Interviewer: The target is the competence transcription factor ComK, from Bacillota: MVKEDERMYHACLSTHNYLNEMCLMNGFSLKGRQEAFIYQMKTKKFIPVVVNISKQEVYFPTKSKKAHDCIWINYANIQNVMYYHSYCRISFKDGTFLDCDHPKRIRNSMHLIFRFLNKNTPF

The starting nanobody is: EVQLVESGGGLVQTGGSLRLSCTASGSLSSIDNIGWYRQVPGTQYELVAGIMSTGAKLYEDSVKGRFTISRDNAKNTLYLQMNSLKPEDTGMYYCAGFRSSSGRSSWGQGTQVTVSS

Computed backbone of the complex, before any changes:
């Protein structure tokens, strides 16, 4: 499931295929993008998918990509994240929001992507 | 090209305060993802605090509650207010920003912060 706007995508394609199509439209494969991200950022879990750097279109998972209730979030659509003890609220630019039970996981992903964008890494 | 220049570093005792400034040569509003990084020479850069293009703020866990990031687009300046400083805050502090128009980032040359016990 992928959060693009106020709709949650249950696309005809699997989440993997959807993200891979987005990468291919930008000139690279999902696998290639993730391998490069791992190499550059030295991270091995919850790997973001970089679709378009100049638009800050970087997708990250709310939990294990194998979990059926995993939601992939586009960093470019995030307005703000409010962190509480047991959850966080991710507010999107379209006025919608998601509540996630893993506030530290979400914070770590936000920081990881912020650092990646400032690393000035060409793909 | 936007140039970033840091200032406000110095020597301060534990418990003291410093305010860092980062001035942009172009419009600061053209920078979408701007923040402060720190490094002890020979180590990796650590994100201290950042501001997303939306205004949302990010803080490294060890500085939350002590440091405050802010930006003033009219003055083309990013600030880091550092309170309750500790010796582990010692390092070279860099301002860095990502520009969506180019897909590239710019880094300043750094300002030294030294916290003595």

Designer: The structures here are models, so every effect on binding drawn from them is a prediction, not a measurement.

Interviewer: Numbering each chain sequentially, what happens with the nanobody mutation Asn33 to Trp?

Designer: The mutant scores far below the starting design, our baseline. Asn33, in CDR1, hydrogen bonds to the target's Tyr75 and rests against its Phe114. With tryptophan, the model cannot place the nanobody reliably. The large, rigid ring probably doesn't fit where the small amide does.

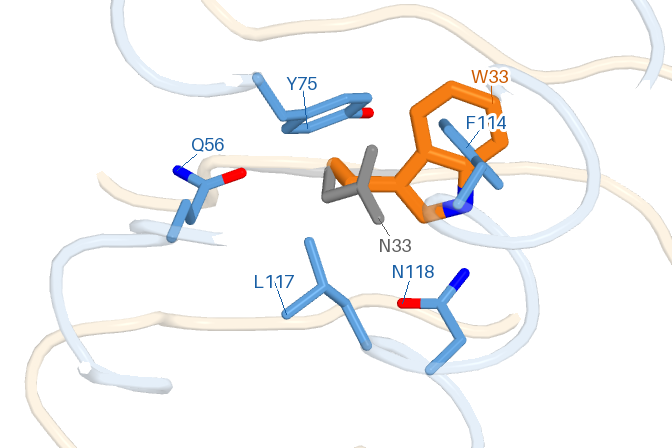
Asn33 to Trp, overlaid on the baseline's pose, with the old side chain gray, the new one orange, and target residues including Tyr75 and Phe114 blue. Dashes in these pictures mark polar contacts in a single prediction; the text goes by what most predictions agree on, which may be fewer bonds.

Interviewer: What about Met52 to Leu, in CDR2?

Designer: That is expected to be a weaker binder, so methionine stays. Met52 lies against a largely hydrophobic patch formed by the target's Tyr75, Ile78 and Met110. Leucine keeps Tyr75 and picks up Phe114, but loses the other two. In this setting, its shorter, branched side chain seems to cover the patch less well.

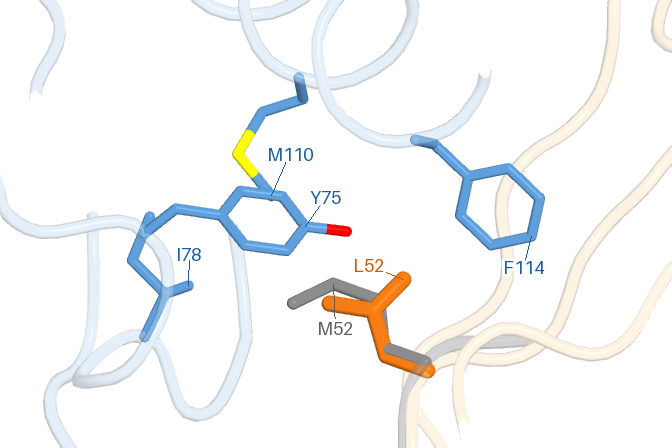
Met52 to Leu, with the target's Tyr75, Ile78, Met110 and Phe114.

Interviewer: And Ala96 to Val, at the base of CDR3?

Designer: It scores far below the baseline. Ala96 only grazes the target's Asn118, and the valine mutant has no dependable docked structure. Nanobody residues Tyr37, Phe98, Ser105 and Trp107 all hydrogen bond to that asparagine, so two extra methyl groups may crowd a closely fitted site.

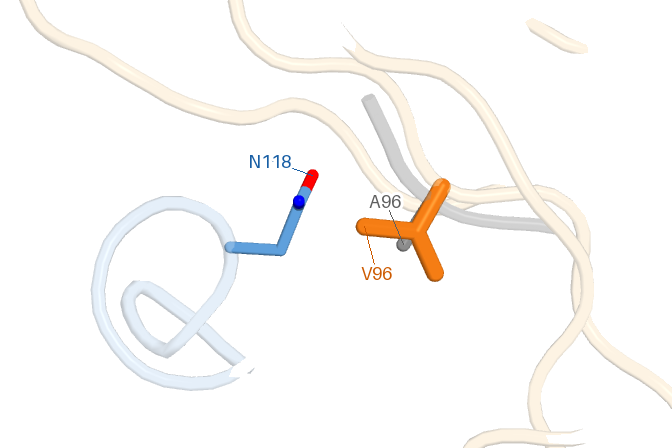
Ala96 to Val, beside the target's Asn118.

Interviewer: How does its neighbor fare with Gly97 to Arg?

Designer: We expect a much weaker binder. Gly97 also just brushes the target's Asn118, and arginine leaves the binding orientation uncertain. Glycine takes almost no room and permits unusual backbone angles, so a long, charged replacement could either obstruct the target or reshape CDR3.

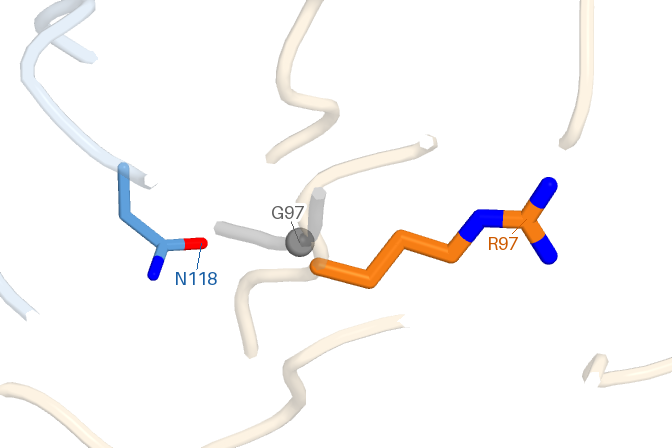
Gly97 to Arg, beside the target's Asn118.

Interviewer: What does Asp32 to Gln do in CDR1?

Designer: The mutant scores about level with the baseline, and the mutation is not kept. Asp32 makes only glancing contact with the target's Gln56. Glutamine does likewise and skims Asn118 too. Neither engages firmly, which may be why removing the charge matters so little.

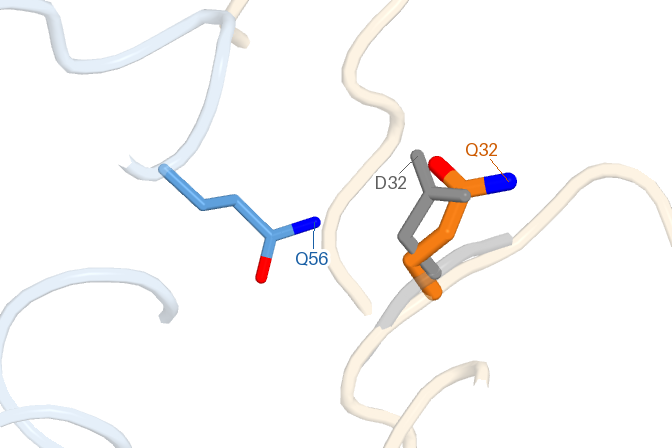
Asp32 to Gln, near the target's Gln56.

Interviewer: How about Thr54 to Gln, in CDR2?

Designer: This one scores below the baseline. Thr54 makes hydrogen bonds with the target's strand residue Gln79, one through its own backbone and one to the target's backbone. Glutamine still touches Gln79 but makes neither bond, and the nanobody's Ala56 loses contact with the target's Asn80. A longer polar side chain apparently cannot reproduce threonine's close geometry.

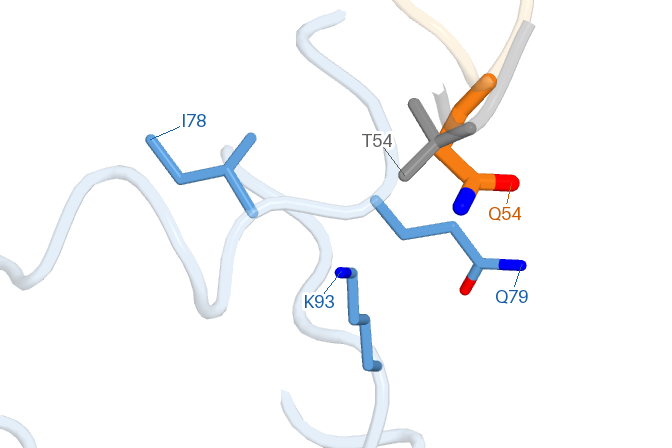
Thr54 to Gln, with the target's Ile78, Gln79 and Lys93.

Interviewer: What comes of Ser105 to Leu, in CDR3?

Designer: A far weaker binder is expected. Ser105 sits against the target's Asn118 and hydrogen bonds to its backbone. With leucine, no trustworthy arrangement of the complex emerges. Leucine has no hydroxyl for that bond and adds hydrophobic bulk at a polar site, either of which could be responsible.

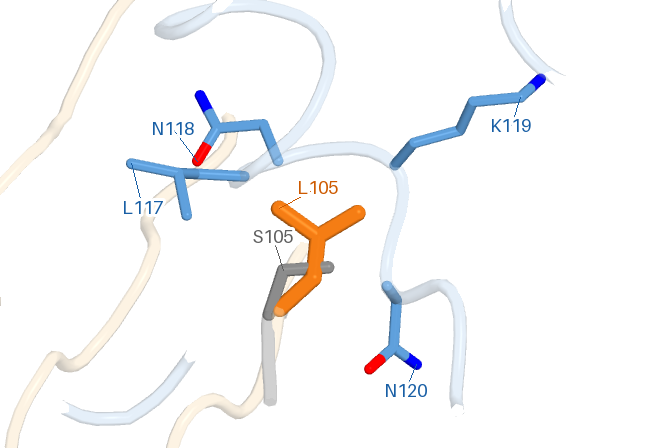
Ser105 to Leu, overlaid on the baseline's pose, with target residues Leu117 through Asn120.

Interviewer: And Tyr59 to Asp, in CDR2?

Designer: It scores above the baseline and takes its place. Tyr59 hardly reaches the target's His111. Aspartate forms a salt bridge with Arg107 on the same target helix, and its backbone hydrogen bonds to both Arg107 and His111. A negative charge plausibly suits this spot, especially as the nanobody's own positive Lys64 lies close to that arginine in the starting design.

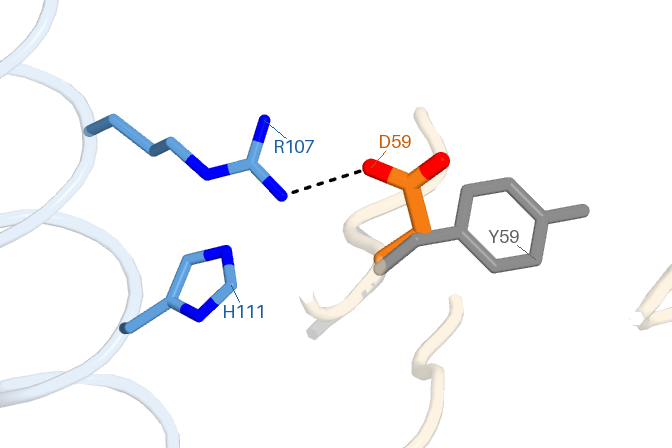
Tyr59 to Asp, with the target's Arg107 and His111.

Interviewer: With Asp59 in place, what does Ser100 to Asn do in CDR3?

Designer: The mutant is expected to be a weaker binder. Ser100 only lightly touches the target's Ser54, whereas asparagine leans on the target's Gln56 and hydrogen bonds to it. Those added contacts don't explain the decline, and they show that a new hydrogen bond need not improve a design.

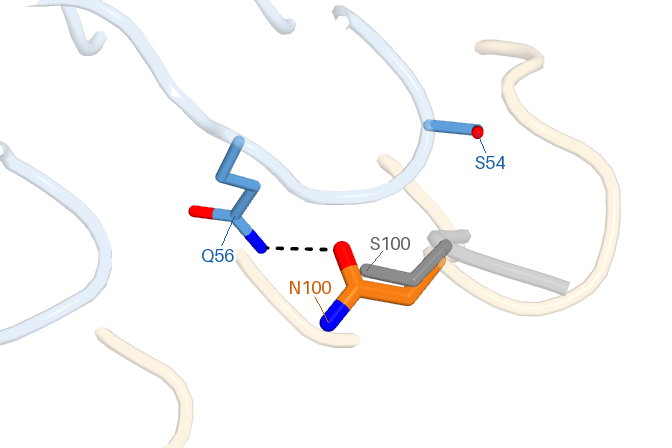
Ser100 to Asn, with the target's Ser54 and Gln56.

Interviewer: What about Ser100 to Phe?

Designer: That scores far below the baseline. The ring settles against the target's Gln56, and the surroundings shift. The nanobody's Ser53 gains a hydrogen bond to Gln56, while its Phe98 leaves Gln56 and presses on Asn118. Meanwhile, nanobody residues Asn33 and Trp107 lose their hydrogen bonds to the target's Tyr75 and Asn118 backbone, respectively. Accommodating the ring seems to disturb established contacts.

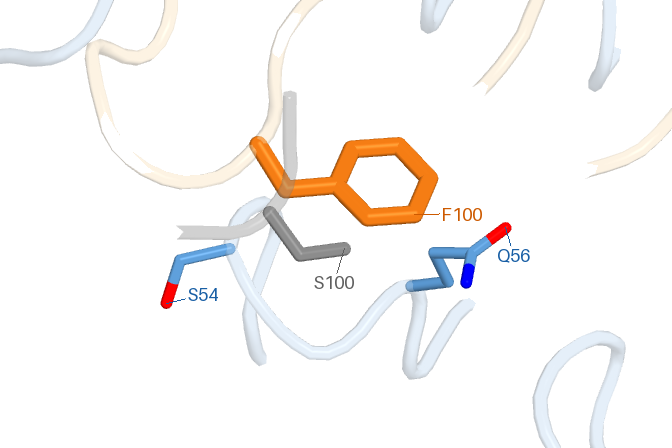
Ser100 to Phe, with the target's Ser54 and Gln56.

Interviewer: How does Leu58 to Thr fare, in CDR2?

Designer: It is expected to be a much weaker binder. Leu58 lies across Met110, His111 and Phe114 on one face of a target helix. Threonine keeps the last two and hydrogen bonds to His111, but misses Met110. The nanobody's Met52 also loses the target's Ile78 and Met110, though its Asp32 now meets Gln56. The polar gains probably cannot repay the lost hydrophobic packing.

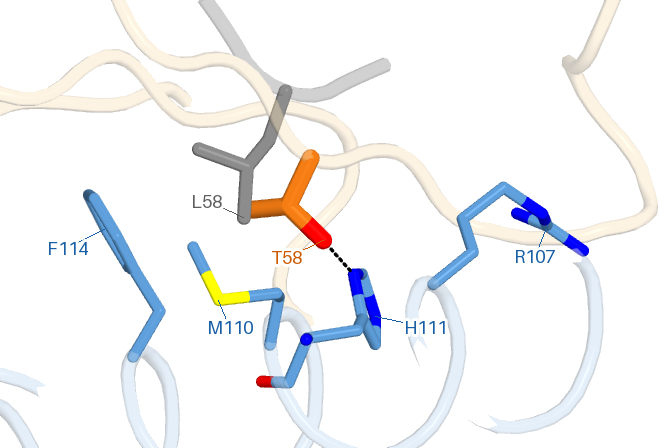
Leu58 to Thr, with the target's Arg107, Met110, His111 and Phe114.

Interviewer: And Ser100 to Tyr?

Designer: The mutant scores well below the baseline, by a large margin. Serine's faint contact with the target's Ser54 gives way to a complex the model cannot settle on. Asparagine, phenylalanine and tyrosine all do worse than serine, the rings especially, which suggests that this position needs to stay small.

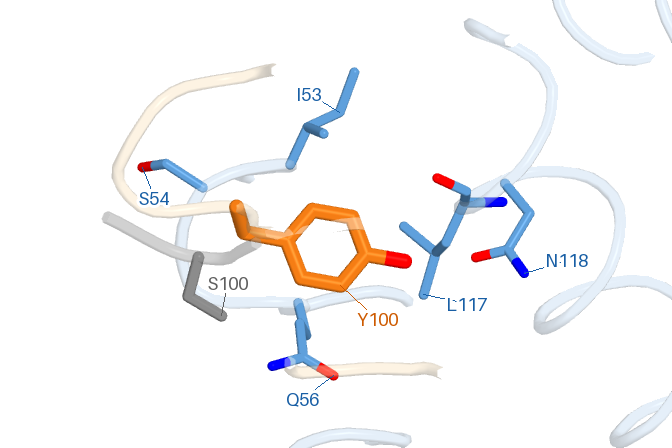
Ser100 to Tyr, with target residues including Ile53, Ser54 and Gln56.

Interviewer: What happens with Phe98 to Ser, also in CDR3?

Designer: We expect a weaker binder. Phe98 nestles against the target's Ile53, Gln56 and Leu117. Serine gives up all three and hydrogen bonds to the target's Asn118 through both backbone and side chain. The nanobody's Asn33 also gains a backbone bond to Asn118, while its Tyr37 shifts its packing from Asn118 to the target's Phe114. The extra bonds seem a poor exchange for a ring covering hydrophobic surface.

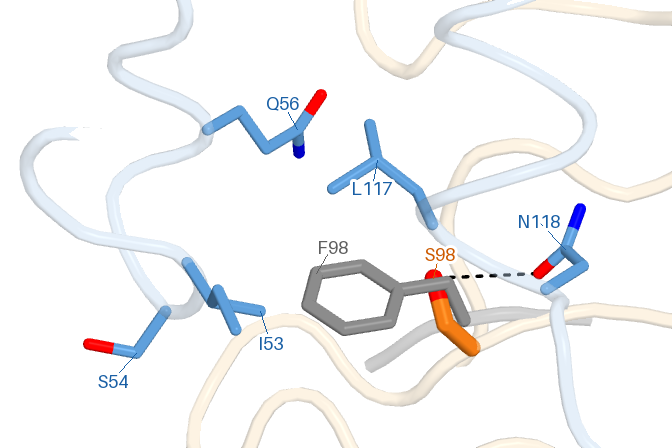
Phe98 to Ser, with target residues including Ile53, Gln56, Leu117 and Asn118.

Interviewer: What does Met52 to Leu do on the baseline that carries Asp59?

Designer: Here it scores above the baseline, and we carry it forward. In this background, Met52 touches the target's Tyr75, Ile78, Met110 and Phe114. Leucine keeps only Met110 and Phe114, but the nanobody's Asn33 gains hydrogen bonds to Asn118 and the Phe114 backbone on the target. The same mutation loses Met110 and scores lower alongside Tyr59, so Asp59 may seat CDR2 in a way that suits leucine.

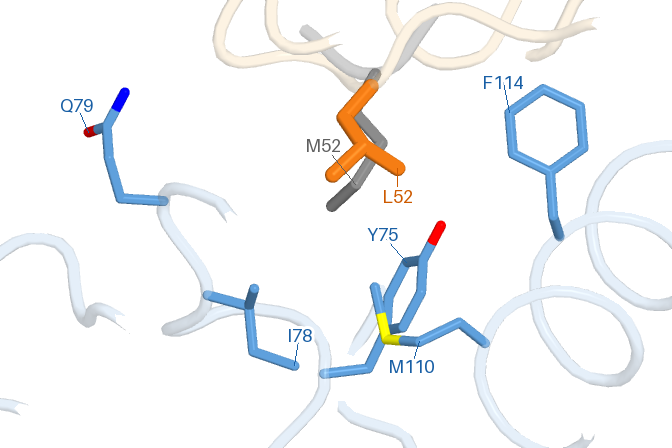
Met52 to Leu, with target residues including Tyr75, Ile78, Met110 and Phe114.

Interviewer: With Leu52 and Asp59 together, how about Thr54 to Val?

Designer: That scores far below the baseline. Valine is nearly threonine's shape and touches the target's Gln79 and Lys93, but lacks the hydroxyl that bonds to the Gln79 backbone. The nanobody's Asn33 also trades its side-chain bonds to the target's Phe114 backbone and Asn118 for one to Gln56, and both it and Leu52 now rest on the target's Tyr75. Since glutamine forfeits the Gln79 bond too, a hydroxyl at short reach looks important.

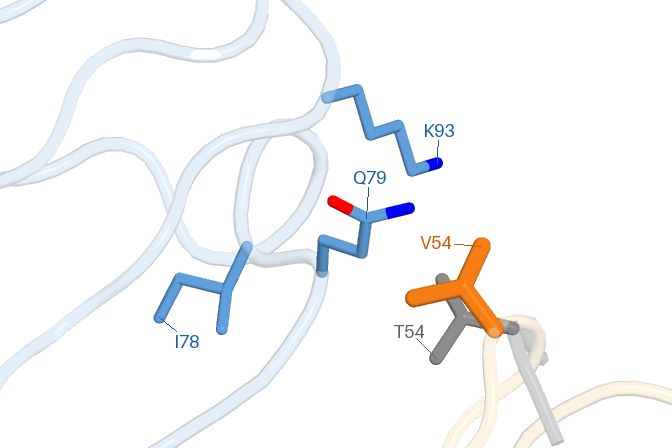
Thr54 to Val, with the target's Ile78, Gln79 and Lys93.

Interviewer: And Asn33 to Gln?

Designer: This mutant is expected to be a stronger binder and becomes the baseline. Like asparagine, glutamine hydrogen bonds to the target's Tyr75 and Phe114 backbone, and lies against Phe114 and Leu117. It drops the bonds to the target's Asn118, which gains one from the backbone of the nanobody's Ala96. The contacts alone don't clearly explain the gain, but a slightly longer, flexible amide may fit more comfortably, without tryptophan's bulk.

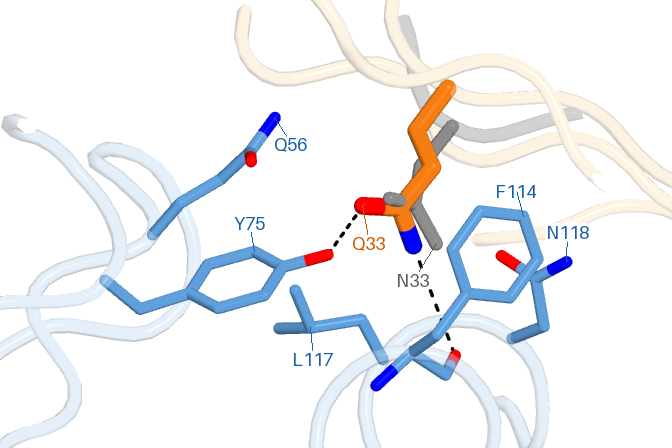
Asn33 to Gln, with target residues including Tyr75, Phe114, Leu117 and Asn118.

Interviewer: With Gln33 added, what does Leu58 to Ile do?

Designer: It scores far below the baseline. Isoleucine keeps the target's His111 and Phe114, but both it and the nanobody's Leu52 lose Met110. Elsewhere on the nanobody, Asp59 bonds to His111 through its backbone instead of its side chain, Ser100 loses a bond to the target's Ser54 backbone, and Asp32 gains one to Gln56. Isoleucine and threonine both branch next to the backbone and both miss Met110, so leucine's shape appears to matter beyond its hydrophobicity.

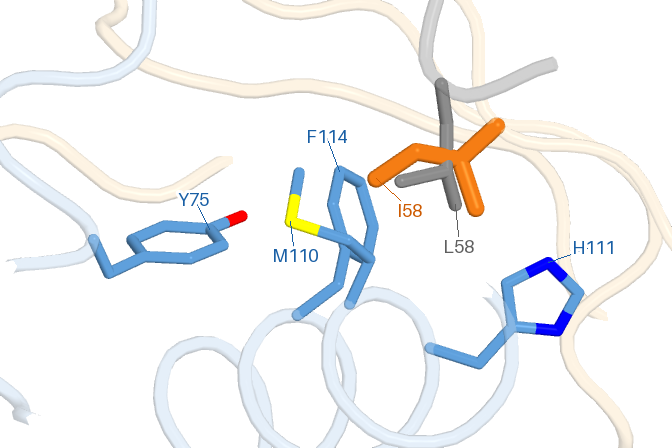
Leu58 to Ile, with the target's Tyr75, Met110, His111 and Phe114.

Interviewer: What about Ser105 to Asn?

Designer: A much weaker binder is expected. In this baseline, Ser105 touches and hydrogen bonds to the target's Asn118 and Asn120. Asparagine holds only Asn120. The nanobody's Leu52 also loses the target's Met110, the backbone bond to Asn118 passes from nanobody Ala96 to Phe98, and Asp59 again switches to its backbone to bond His111. A new salt bridge from the nanobody's Asp61 to the target's Arg107 doesn't compensate. As leucine also scores poorly, serine's small size probably matters along with its hydroxyl.

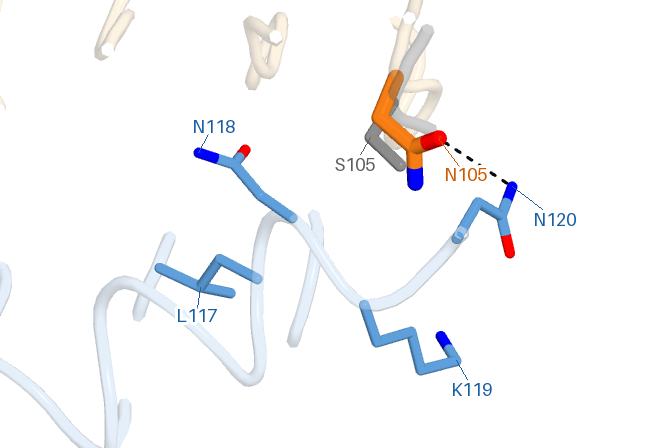
Ser105 to Asn, with target residues Leu117 through Asn120.

Interviewer: Which design comes out best overall?

Designer: The one combining Tyr59 to Asp, Met52 to Leu and Asn33 to Gln. It scores far above the starting design, and its interface is modeled with confidence.

Its sequence is: EVQLVESGGGLVQTGGSLRLSCTASGSLSSIDQIGWYRQVPGTQYELVAGILSTGAKLDEDSVKGRFTISRDNAKNTLYLQMNSLKPEDTGMYYCAGFRSSSGRSSWGQGTQVTVSS

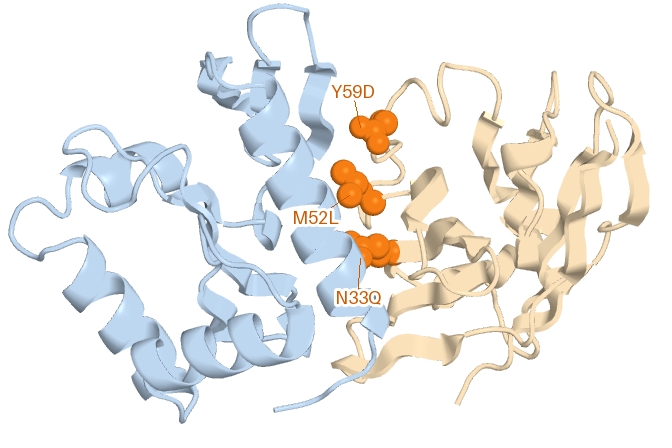
The whole final complex, with the target pale blue, the nanobody pale orange, and side chains that differ from the start as orange spheres.

Interviewer: So what does ComK want from a binder?

Designer: The predictions favor hydrophobic cover over the target's Met110 and Phe114, supplied by leucine at nanobody position 58 and, once Asp59 is present, at 52. Nanobody Leu47 adds packing on the same helix, and Phe98 covers the target's Ile53 and Leu117.

Around that core, they favor precisely placed polar groups on the nanobody: aspartate at 59 for the target's Arg107 and His111, glutamine at 33 for Tyr75 and the Phe114 backbone, and threonine at 54 for the Gln79 backbone. The target's Asn118 is a hub, hydrogen bonded by nanobody Tyr37, Ala96, Ser105 and Trp107.

They disfavor larger side chains at nanobody positions 96, 97, 100 and 105, tryptophan at 33, branching next to the backbone at 58, losing the hydroxyl at 54, and trading the hydrophobic packing of 58 or 98 for extra hydrogen bonds.